Mutating a nanobody against leucine-rich repeat-containing protein 74A-like

The target is leucine-rich repeat-containing protein 74A-like, from Percomorphaceae: MLGRSCLEFLDLSWNRLRGASSLFAALKVNSTLKQLLLSHSSLGGTEAKCLSQALTENRTLELLDLSANTMDDEAAGLLSLGLTSNPTLRVLKLVYNPMTNTGALSLLKAALSNKSALENLDISSVFVNEDFVEMLTEARRRRRPALDVQHSAMSFVTRNLTALQVFKESLAERNMSVMDFFKALDKEGSRQVSTADFRKAVKEANLPLDQHQLGWLVRKFDGKCTCRIAYSQFADI

The starting nanobody, numbered sequentially along its chain: QVQLQESGGGLVQAGGSLRLSCAVSGILVSISNNYWYRQAPGKQRELVAIIEPGDSTGYADSAKGRFTISRDNTKNTVYLQMDNLKPEDTAVYYCNAVTAEDQYWGQGTQVTVSS

The two are predicted to dock like this:
Amino acid sequence: MLGRSCLEFLDLSWNRLRGASSLFAALKVNSTLKQLLLSHSSLGGTEAKCLSQALTENRTLELLDLSANTMDDEAAGLLSLGLTSNPTLRVLKLVYNPMTNTGALSLLKAALSNKSALENLDISSVFVNEDFVEMLTEARRRRRPALDVQHSAMSFVTRNLTALQVFKESLAERNMSVMDFFKALDKEGSRQVSTADFRKAVKEANLPLDQHQLGWLVRKFDGKCTCRIAYSQFADI
Amino acid sequence: QVQLQESGGGLVQAGGSLRLSCAVSGILVSISNNYWYRQAPGKQRELVAIIEPGDSTGYADSAKGRFTISRDNTKNTVYLQMDNLKPEDTAVYYCNAVTAEDQYWGQGTQVTVSS
């Protein structure tokens, strides 16, 4: 049915699609459809596999919206297989899907394939790490300056939360208070620790604080910039 | 270790209200994407609501206007207020938290809406 139509635009968003595999089988051979909207359609890994297979063959679809589905990292990986070899898709939207940086990287690598013509990857709700940002930045500088990727950044999000809250919560996961951390570091019992020793201890404990958060936290504890933290004053934080 | 614990489900008559809670430990709800999903028997799991850092929200069409997602950062808890409940809202409701590195799911809480 779809495979032999003149239809250029199809919006099946907000539907619990029965027979999505039939739709994607038809998409595989269709040569007219340019935009397919499937947001809010309860699509997950099974559908991602079928859609990936369709993308491997389809040469006319330019926009695909899969926002607000159940596309996790496994589904993103499956989609990436089809995306890698598709030379005509220009816009892929996957906002509000439960994927992590792993799925985001799979999609980015596929979008950077020599065969891909993708211009916009919208994963604006997905947090990415430094490896993702470095890969995108280098790719935009060298090969794909027009590629637009919308994503969330872990470090930007954490700047809206005090590093103290991150510090306290990470210690609480290990059954430690802030005072316990400082007391363990203060081997001489002087009730002070150097900011250098504090930085080292945070890194050696592998606490989830990036360089900017750690700097802000040091400033919080050593507000007078003495390079010493007199930590007994923080007993009730 | 990260744990998500849903509560507040149960049996309610059509037109009634329930408030689901998702108590989170091990990560901060303020810096993760927090979702509510639901799954009715024999159906695929579907997105109901999302709240992002900075309190931007989104809803499925079936929930819009009736359900409200919210978050209390001091209690590290995500809520789903469900008003004007209908029998088709009967499902197991799951909370989900997604960070850059991992995603986490609760075990679910049953919501049953009788006619």

Every structure and effect on binding here is a computed prediction, not a measurement.

1. Q103R, in CDR3, has an unfavorable predicted effect on binding. The binder's Gln103 only grazes the target's Asp72, Pro98 and Thr100, yet with arginine there the mutant has no reliable docked position. An acid nearby might seem to invite a positive charge, but the longer side chain may simply not fit.

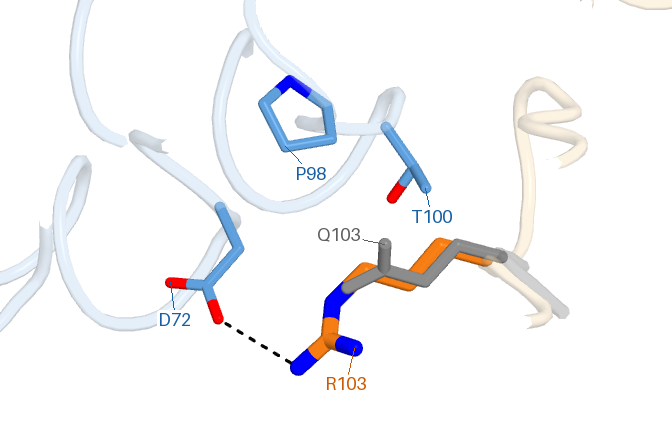
Q103R beside the target's Asp72, Pro98 and Thr100, with the old side chain gray, the new one orange and target residues blue. Each close-up shows one of several predicted models, with close polar atoms joined by dashes; the text counts only contacts that most of the models share.

2. Modeling suggests that Y35L, in CDR1, costs the binder affinity. Tyr35 rests against the target's Tyr96 and hydrogen-bonds to the backbone of its Asn97. Leucine is still hydrophobic but has neither the flat ring nor the hydroxyl, which may be why the mutant cannot be placed with confidence.

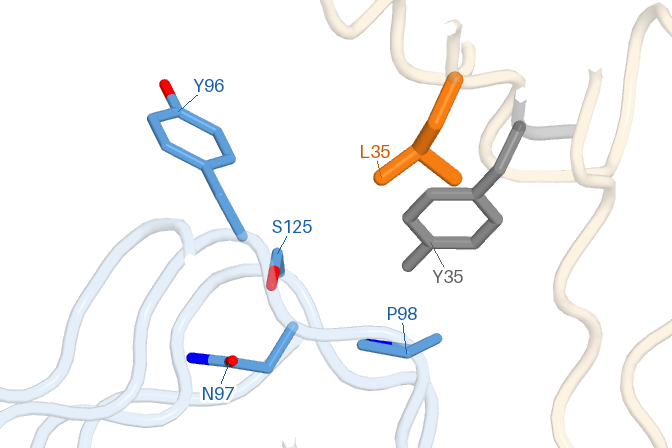
Y35L with the target's Tyr96, Asn97, Pro98 and Ser125.

3. Next come A100T and D102S in CDR3, and the result is a tighter predicted binder than the current lead. Like alanine, the binder's Thr100 makes a backbone-to-backbone hydrogen bond with the target's Asn101 and touches its Phe127 and Val128, but it also packs against Asn101 and Asn129. Binder position 102 skims the target's Thr100 before and after. The extra packing is a plausible cause, though removing a negative charge could also matter. Both mutations are carried forward.

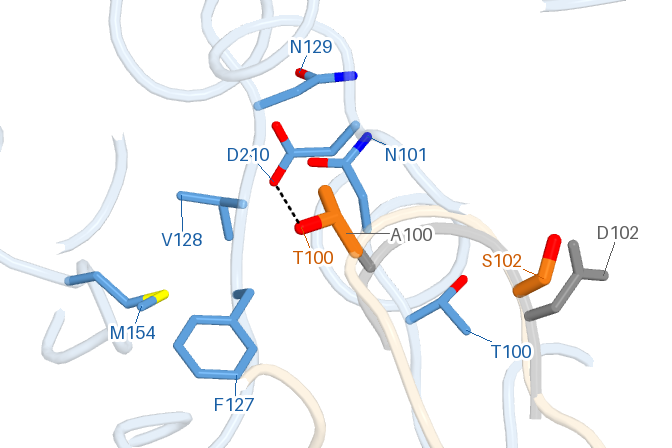
A100T and D102S with the target's Thr100, Asn101, Phe127, Val128 and Asn129.

4. G26Q, in CDR1, is probably a neutral change, going by the prediction. Neither glycine nor glutamine keeps a consistent contact with the target, so although the binder shifts its position, the added side chain seems to have nothing to hold. Gly26 stays.

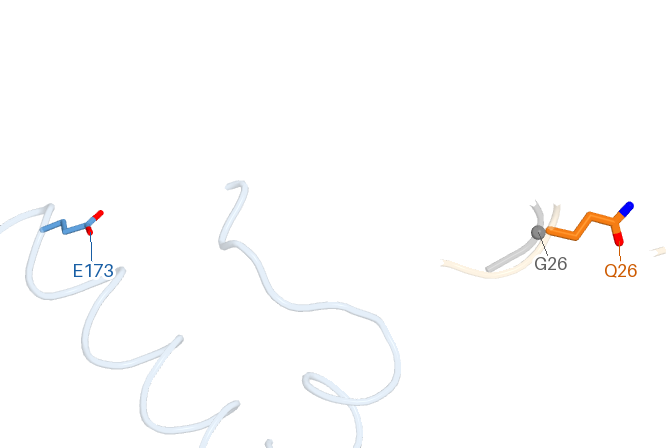
G26Q with the target's Glu173.

5. Introduced into CDR1, N33D is a large predicted setback. The binder's Asn33 hydrogen-bonds to the backbone of the target's Ser125 and lies against its Phe127, while the mutant finds no dependable fit. Aspartate is nearly the same shape, so the likely trouble is losing the amide's hydrogen-bond donor or putting a charge beside an aromatic ring.

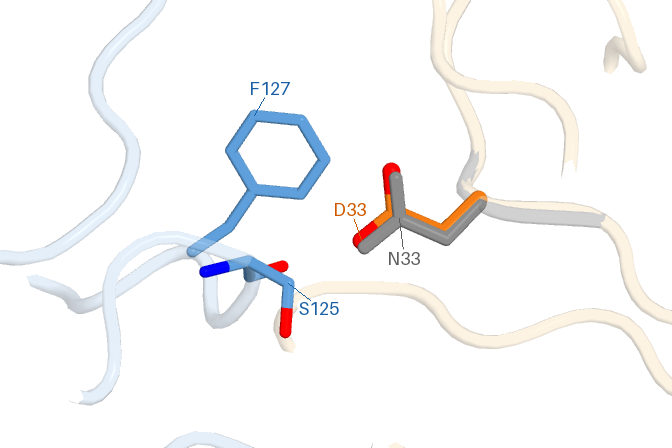
N33D, laid onto the earlier design's pose, with the target's Ser125 and Phe127.

6. The computed call for E52H in CDR2 with T100F in CDR3 is a heavy loss. The binder's Glu52 only brushes the target's Tyr96 and Ser125, whereas its Thr100 sits snugly against Asn101, Phe127, Val128 and Asn129. How the mutant docks is uncertain. A phenyl ring could overfill the threonine's space, but the histidine may share the blame.

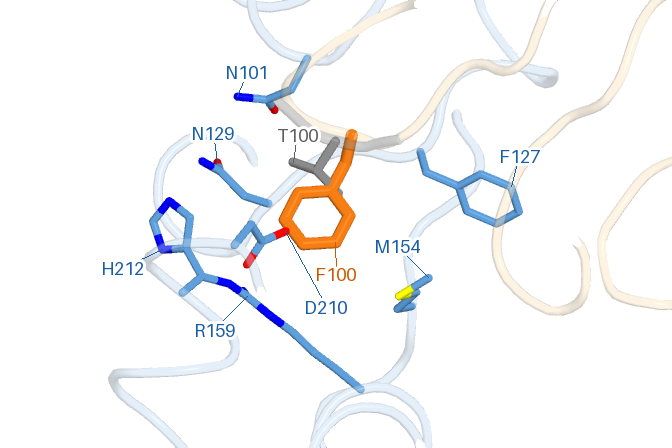
T100F with the target's Asn101, Phe127, Asn129 and Met154.

7. For Q103N, in CDR3, the predicted effect on binding is favorable. Where glutamine made only glancing contacts, the binder's Asn103 packs against the target's Pro98 and hydrogen-bonds to its backbone. The binder shifts, and its framework Trp105 now meets Pro98 too. Taken with the arginine result, this suggests that a short polar side chain lets the two surfaces settle together. This mutant becomes the current lead.

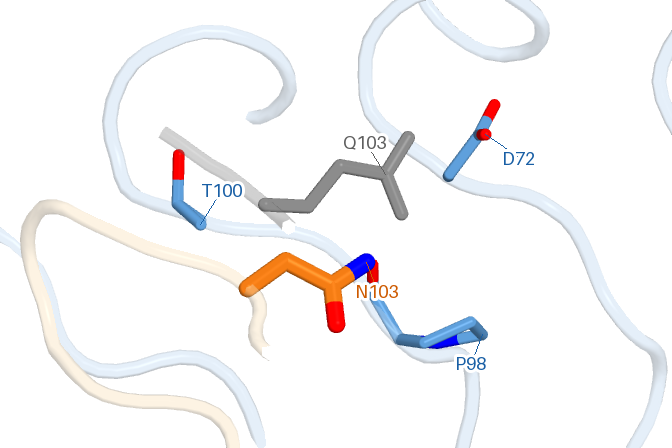
Q103N with the target's Asp72, Pro98 and Thr100.

8. With N33Q in CDR1 and V98W in CDR3, modeling suggests a steep drop in affinity. In the current lead, Asn33 engages the target's Ser125 backbone and Phe127, and Val98 leans on the target's Pro98. No convincing complex emerges for the mutant. Both replacements are larger, and either could crowd a close fit.

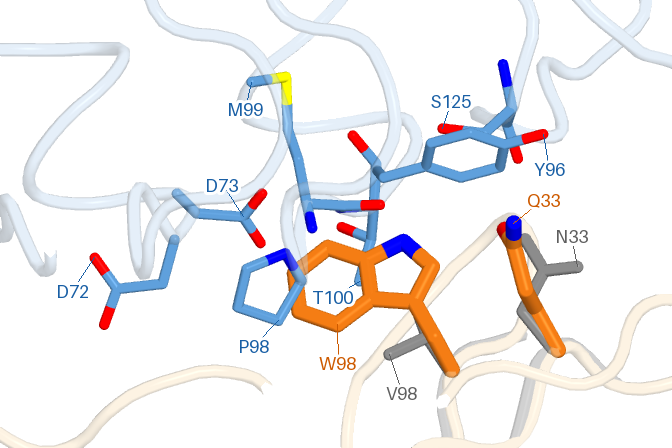
V98W and N33Q, laid onto the earlier design's pose, with the target's Tyr96, Pro98, Thr100 and Ser125.

9. Pairing P53S in CDR2 with N96D at the base of CDR3 gives a looser predicted binder than the current lead. The binder's Pro53 packs against the target's Phe127, which serine hardly reaches. Binder position 96 stays at the fringe of the target's Pro98. Losing a nonpolar contact could hurt, but this mutant cannot separate that from the new charge.

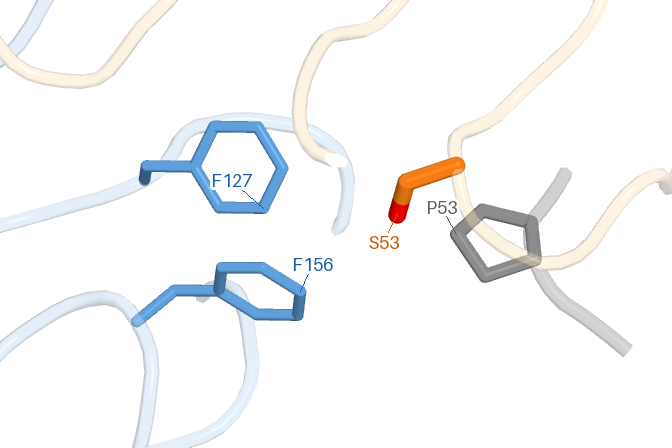
P53S with the target's Phe127 and Phe156.

10. T100P, in CDR3, is expected to make a much worse binder. Proline keeps the backbone hydrogen bond to the target's Asn101 and the contact with Phe127, but gives up Val128 and Asn129. The binder also moves, and its Asn33 no longer packs on Phe127. The backbone bond alone is evidently not enough, and proline's rigid ring may disturb the packing around it.

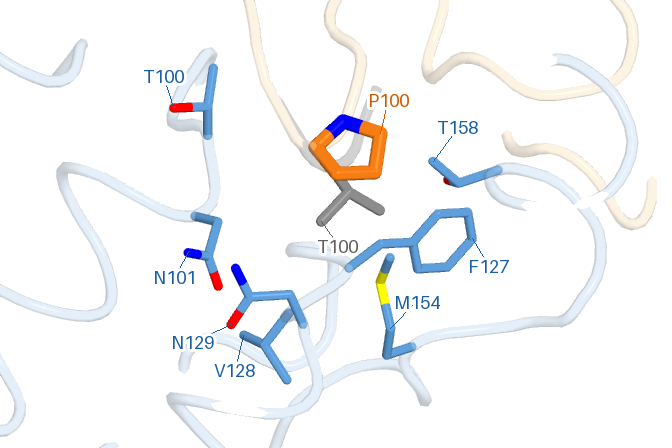
T100P with the target's Asn101, Phe127, Val128 and Asn129.

11. Introduced alone, N96D in CDR3 is a predicted setback. Asparagine and aspartate both just brush the target's Pro98, but the binder's framework Tyr37 loses its hydrogen bond to the backbone of the target's Asn69. A charge at this spot may unsettle its neighbors. This mutation could account for the loss in mutant 9, leaving the effect of P53S unresolved.

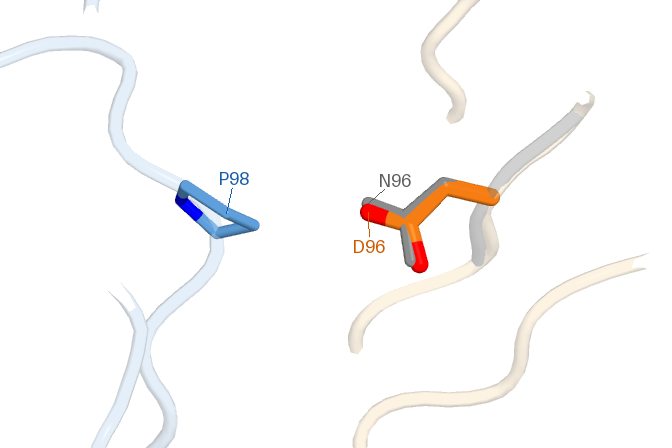
N96D beside the target's Pro98, with the old binder laid onto the new pose.

12. The modeled verdict on V98M, in CDR3, is a large loss. The binder's Val98 sits against the target's Pro98, and with methionine the binding mode becomes uncertain. Since methionine is also hydrophobic, shape is the likelier issue. The tryptophan in mutant 8 fits the same reading: there seems to be room only for something compact.

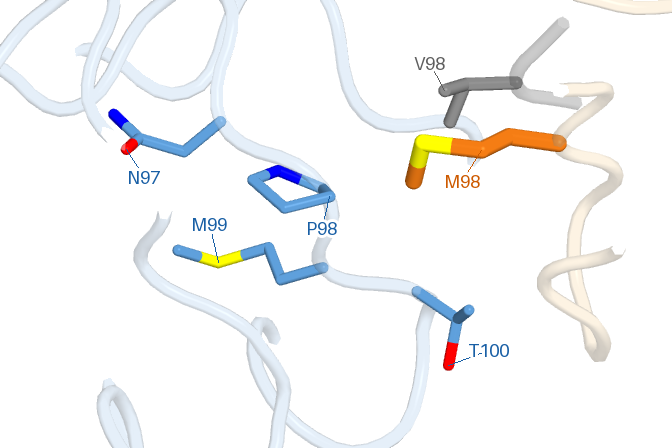
V98M with the target's Asn97, Pro98, Met99 and Thr100.

13. I31Q in CDR1 with E101P in CDR3 is predicted to be strongly unfavorable. Binder position 31 grazes the target's Phe127 either way. The binder's Glu101 packs against the target's His212, whereas proline loses that contact and only skims the target's Thr100, and the binder shifts. Proline might distort the loop right beside the binder's Thr100, though neither mutation is tested alone.

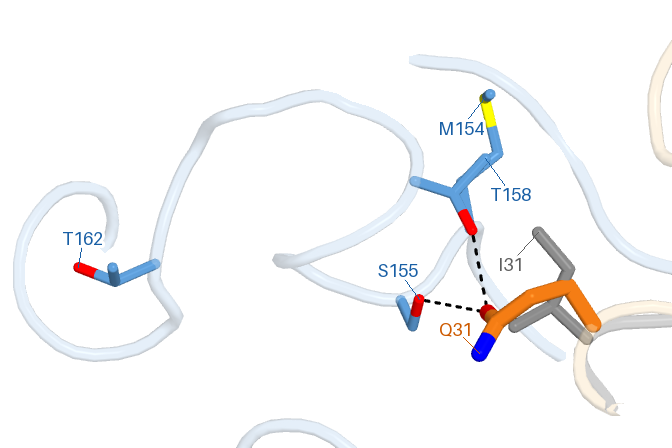
I31Q with the target's Met154, Ser155, Thr158 and Thr162.

14. Modeling suggests that Y35I in CDR1 with Y59I in CDR2 sharply reduces affinity. The binder's Tyr35 lies against the target's Tyr96 and its Tyr59 lightly touches Trp14, but neither isoleucine holds a lasting contact. The damage cannot be divided between them, though it echoes Y35L: an aliphatic side chain seems a poor substitute for the ring at position 35.

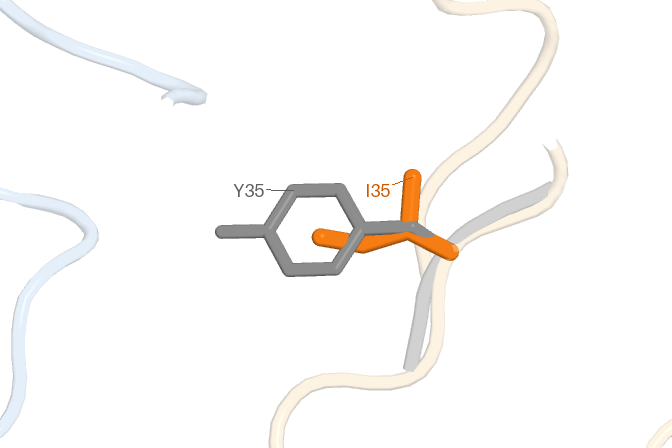
Y35I, with the old binder laid onto the new pose and no target residue close enough to draw.

15. The CDR3 pair T99S and T100A yields a weaker predicted binder than the current lead. Binder position 99 makes only faint contacts with either side chain. Alanine at 100 keeps the backbone bond to the target's Asn101 and the packing on Phe127 and Val128, but loses Asn129. That supports a role for threonine in mutant 3, although again a second mutation clouds the comparison.

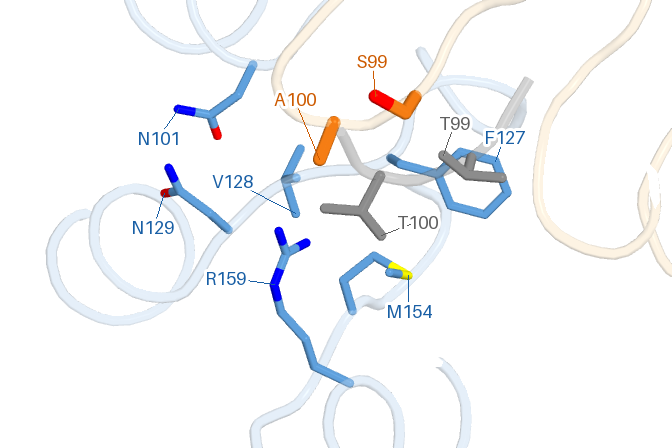
T100A and T99S with the target's Asn101, Phe127, Val128 and Asn129.

16. I50V in CDR2 with T99I in CDR3 probably makes a worse binder, according to the modeling. Valine still packs on the target's Tyr96. The binder's Ile99 grazes the target's Thr100 but drops threonine's faint touch on Phe127, while the binder's Val98 gains packing on that same Thr100. These contacts do not clearly explain the loss.

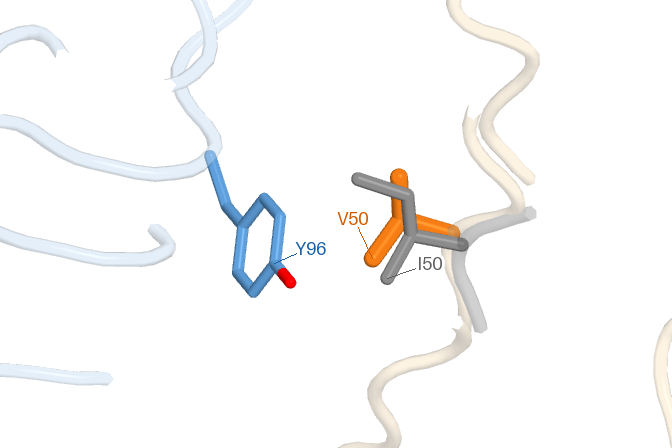
I50V with the target's Tyr96.

17. Introduced together into CDR1, L28S and I31R are a predicted improvement. Leucine's packing on the target's Gln165 is lost, and serine makes no regular contact. But where Ile31 only brushed the target's Phe127, Arg31 lies along its Met154 and forms a salt bridge with Glu169, on a helix. Arginine's long nonpolar stem and charged tip suit that pair and plausibly drive the gain, though the serine may contribute. Both mutations are kept.

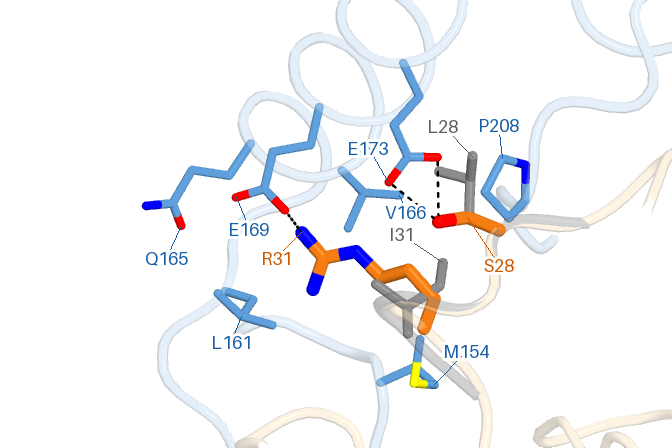
I31R and L28S with the target's Met154, Gln165 and Glu169, with the old binder laid onto the new pose.

Mutant 17 is the best design overall. It carries L28S, I31R, A100T, D102S and Q103N, has a confidently modeled interface, and is predicted to bind far better than the starting nanobody.

Its sequence: QVQLQESGGGLVQAGGSLRLSCAVSGISVSRSNNYWYRQAPGKQRELVAIIEPGDSTGYADSAKGRFTISRDNTKNTVYLQMDNLKPEDTAVYYCNAVTTESNYWGQGTQVTVSS

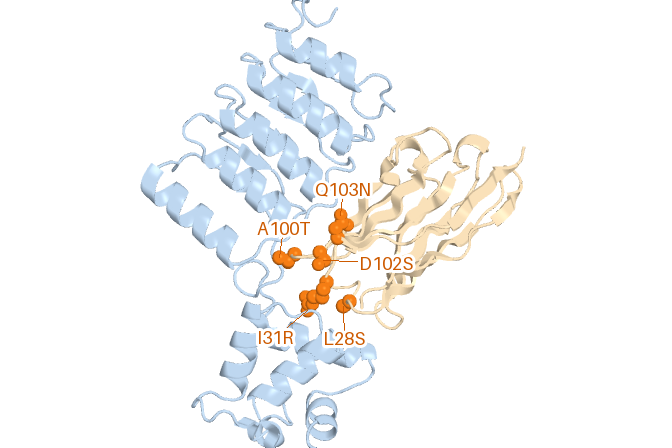
The final complex, with the target pale blue, the binder pale orange and side chains that differ from the start as orange spheres.

The predictions favor a binder that fits closely around two stretches of target loop. At the target's Tyr96 to Pro98, they favor an aromatic Tyr35, a compact Val98 and a short polar Asn103, supported by Tyr37, Ile50 and Trp105. At the target's Ser125 to Asn129, they favor a neutral amide at binder position 33, with Pro53 alongside, and a small branched Thr100 that packs while bonding backbone to backbone with the target's Asn101. A long, positive Arg31 appears to extend the interface to the target's Met154 and Glu169.

The binder's Gln44, Leu47 and Asp61 add contacts with the target's Glu47, Ala68 and Trp14, respectively, while its Arg38 and Lys43 sit near the like-charged target Arg16. None of these positions is tested here.

On the binder, the predictions argue against aspartate at 33 or 96, aliphatic replacements at 35, larger side chains at 98, proline at 100 and arginine at 103. Hydrogen bonds to the target's backbone recur across this interface, and the modeling favors side chains sized to preserve them.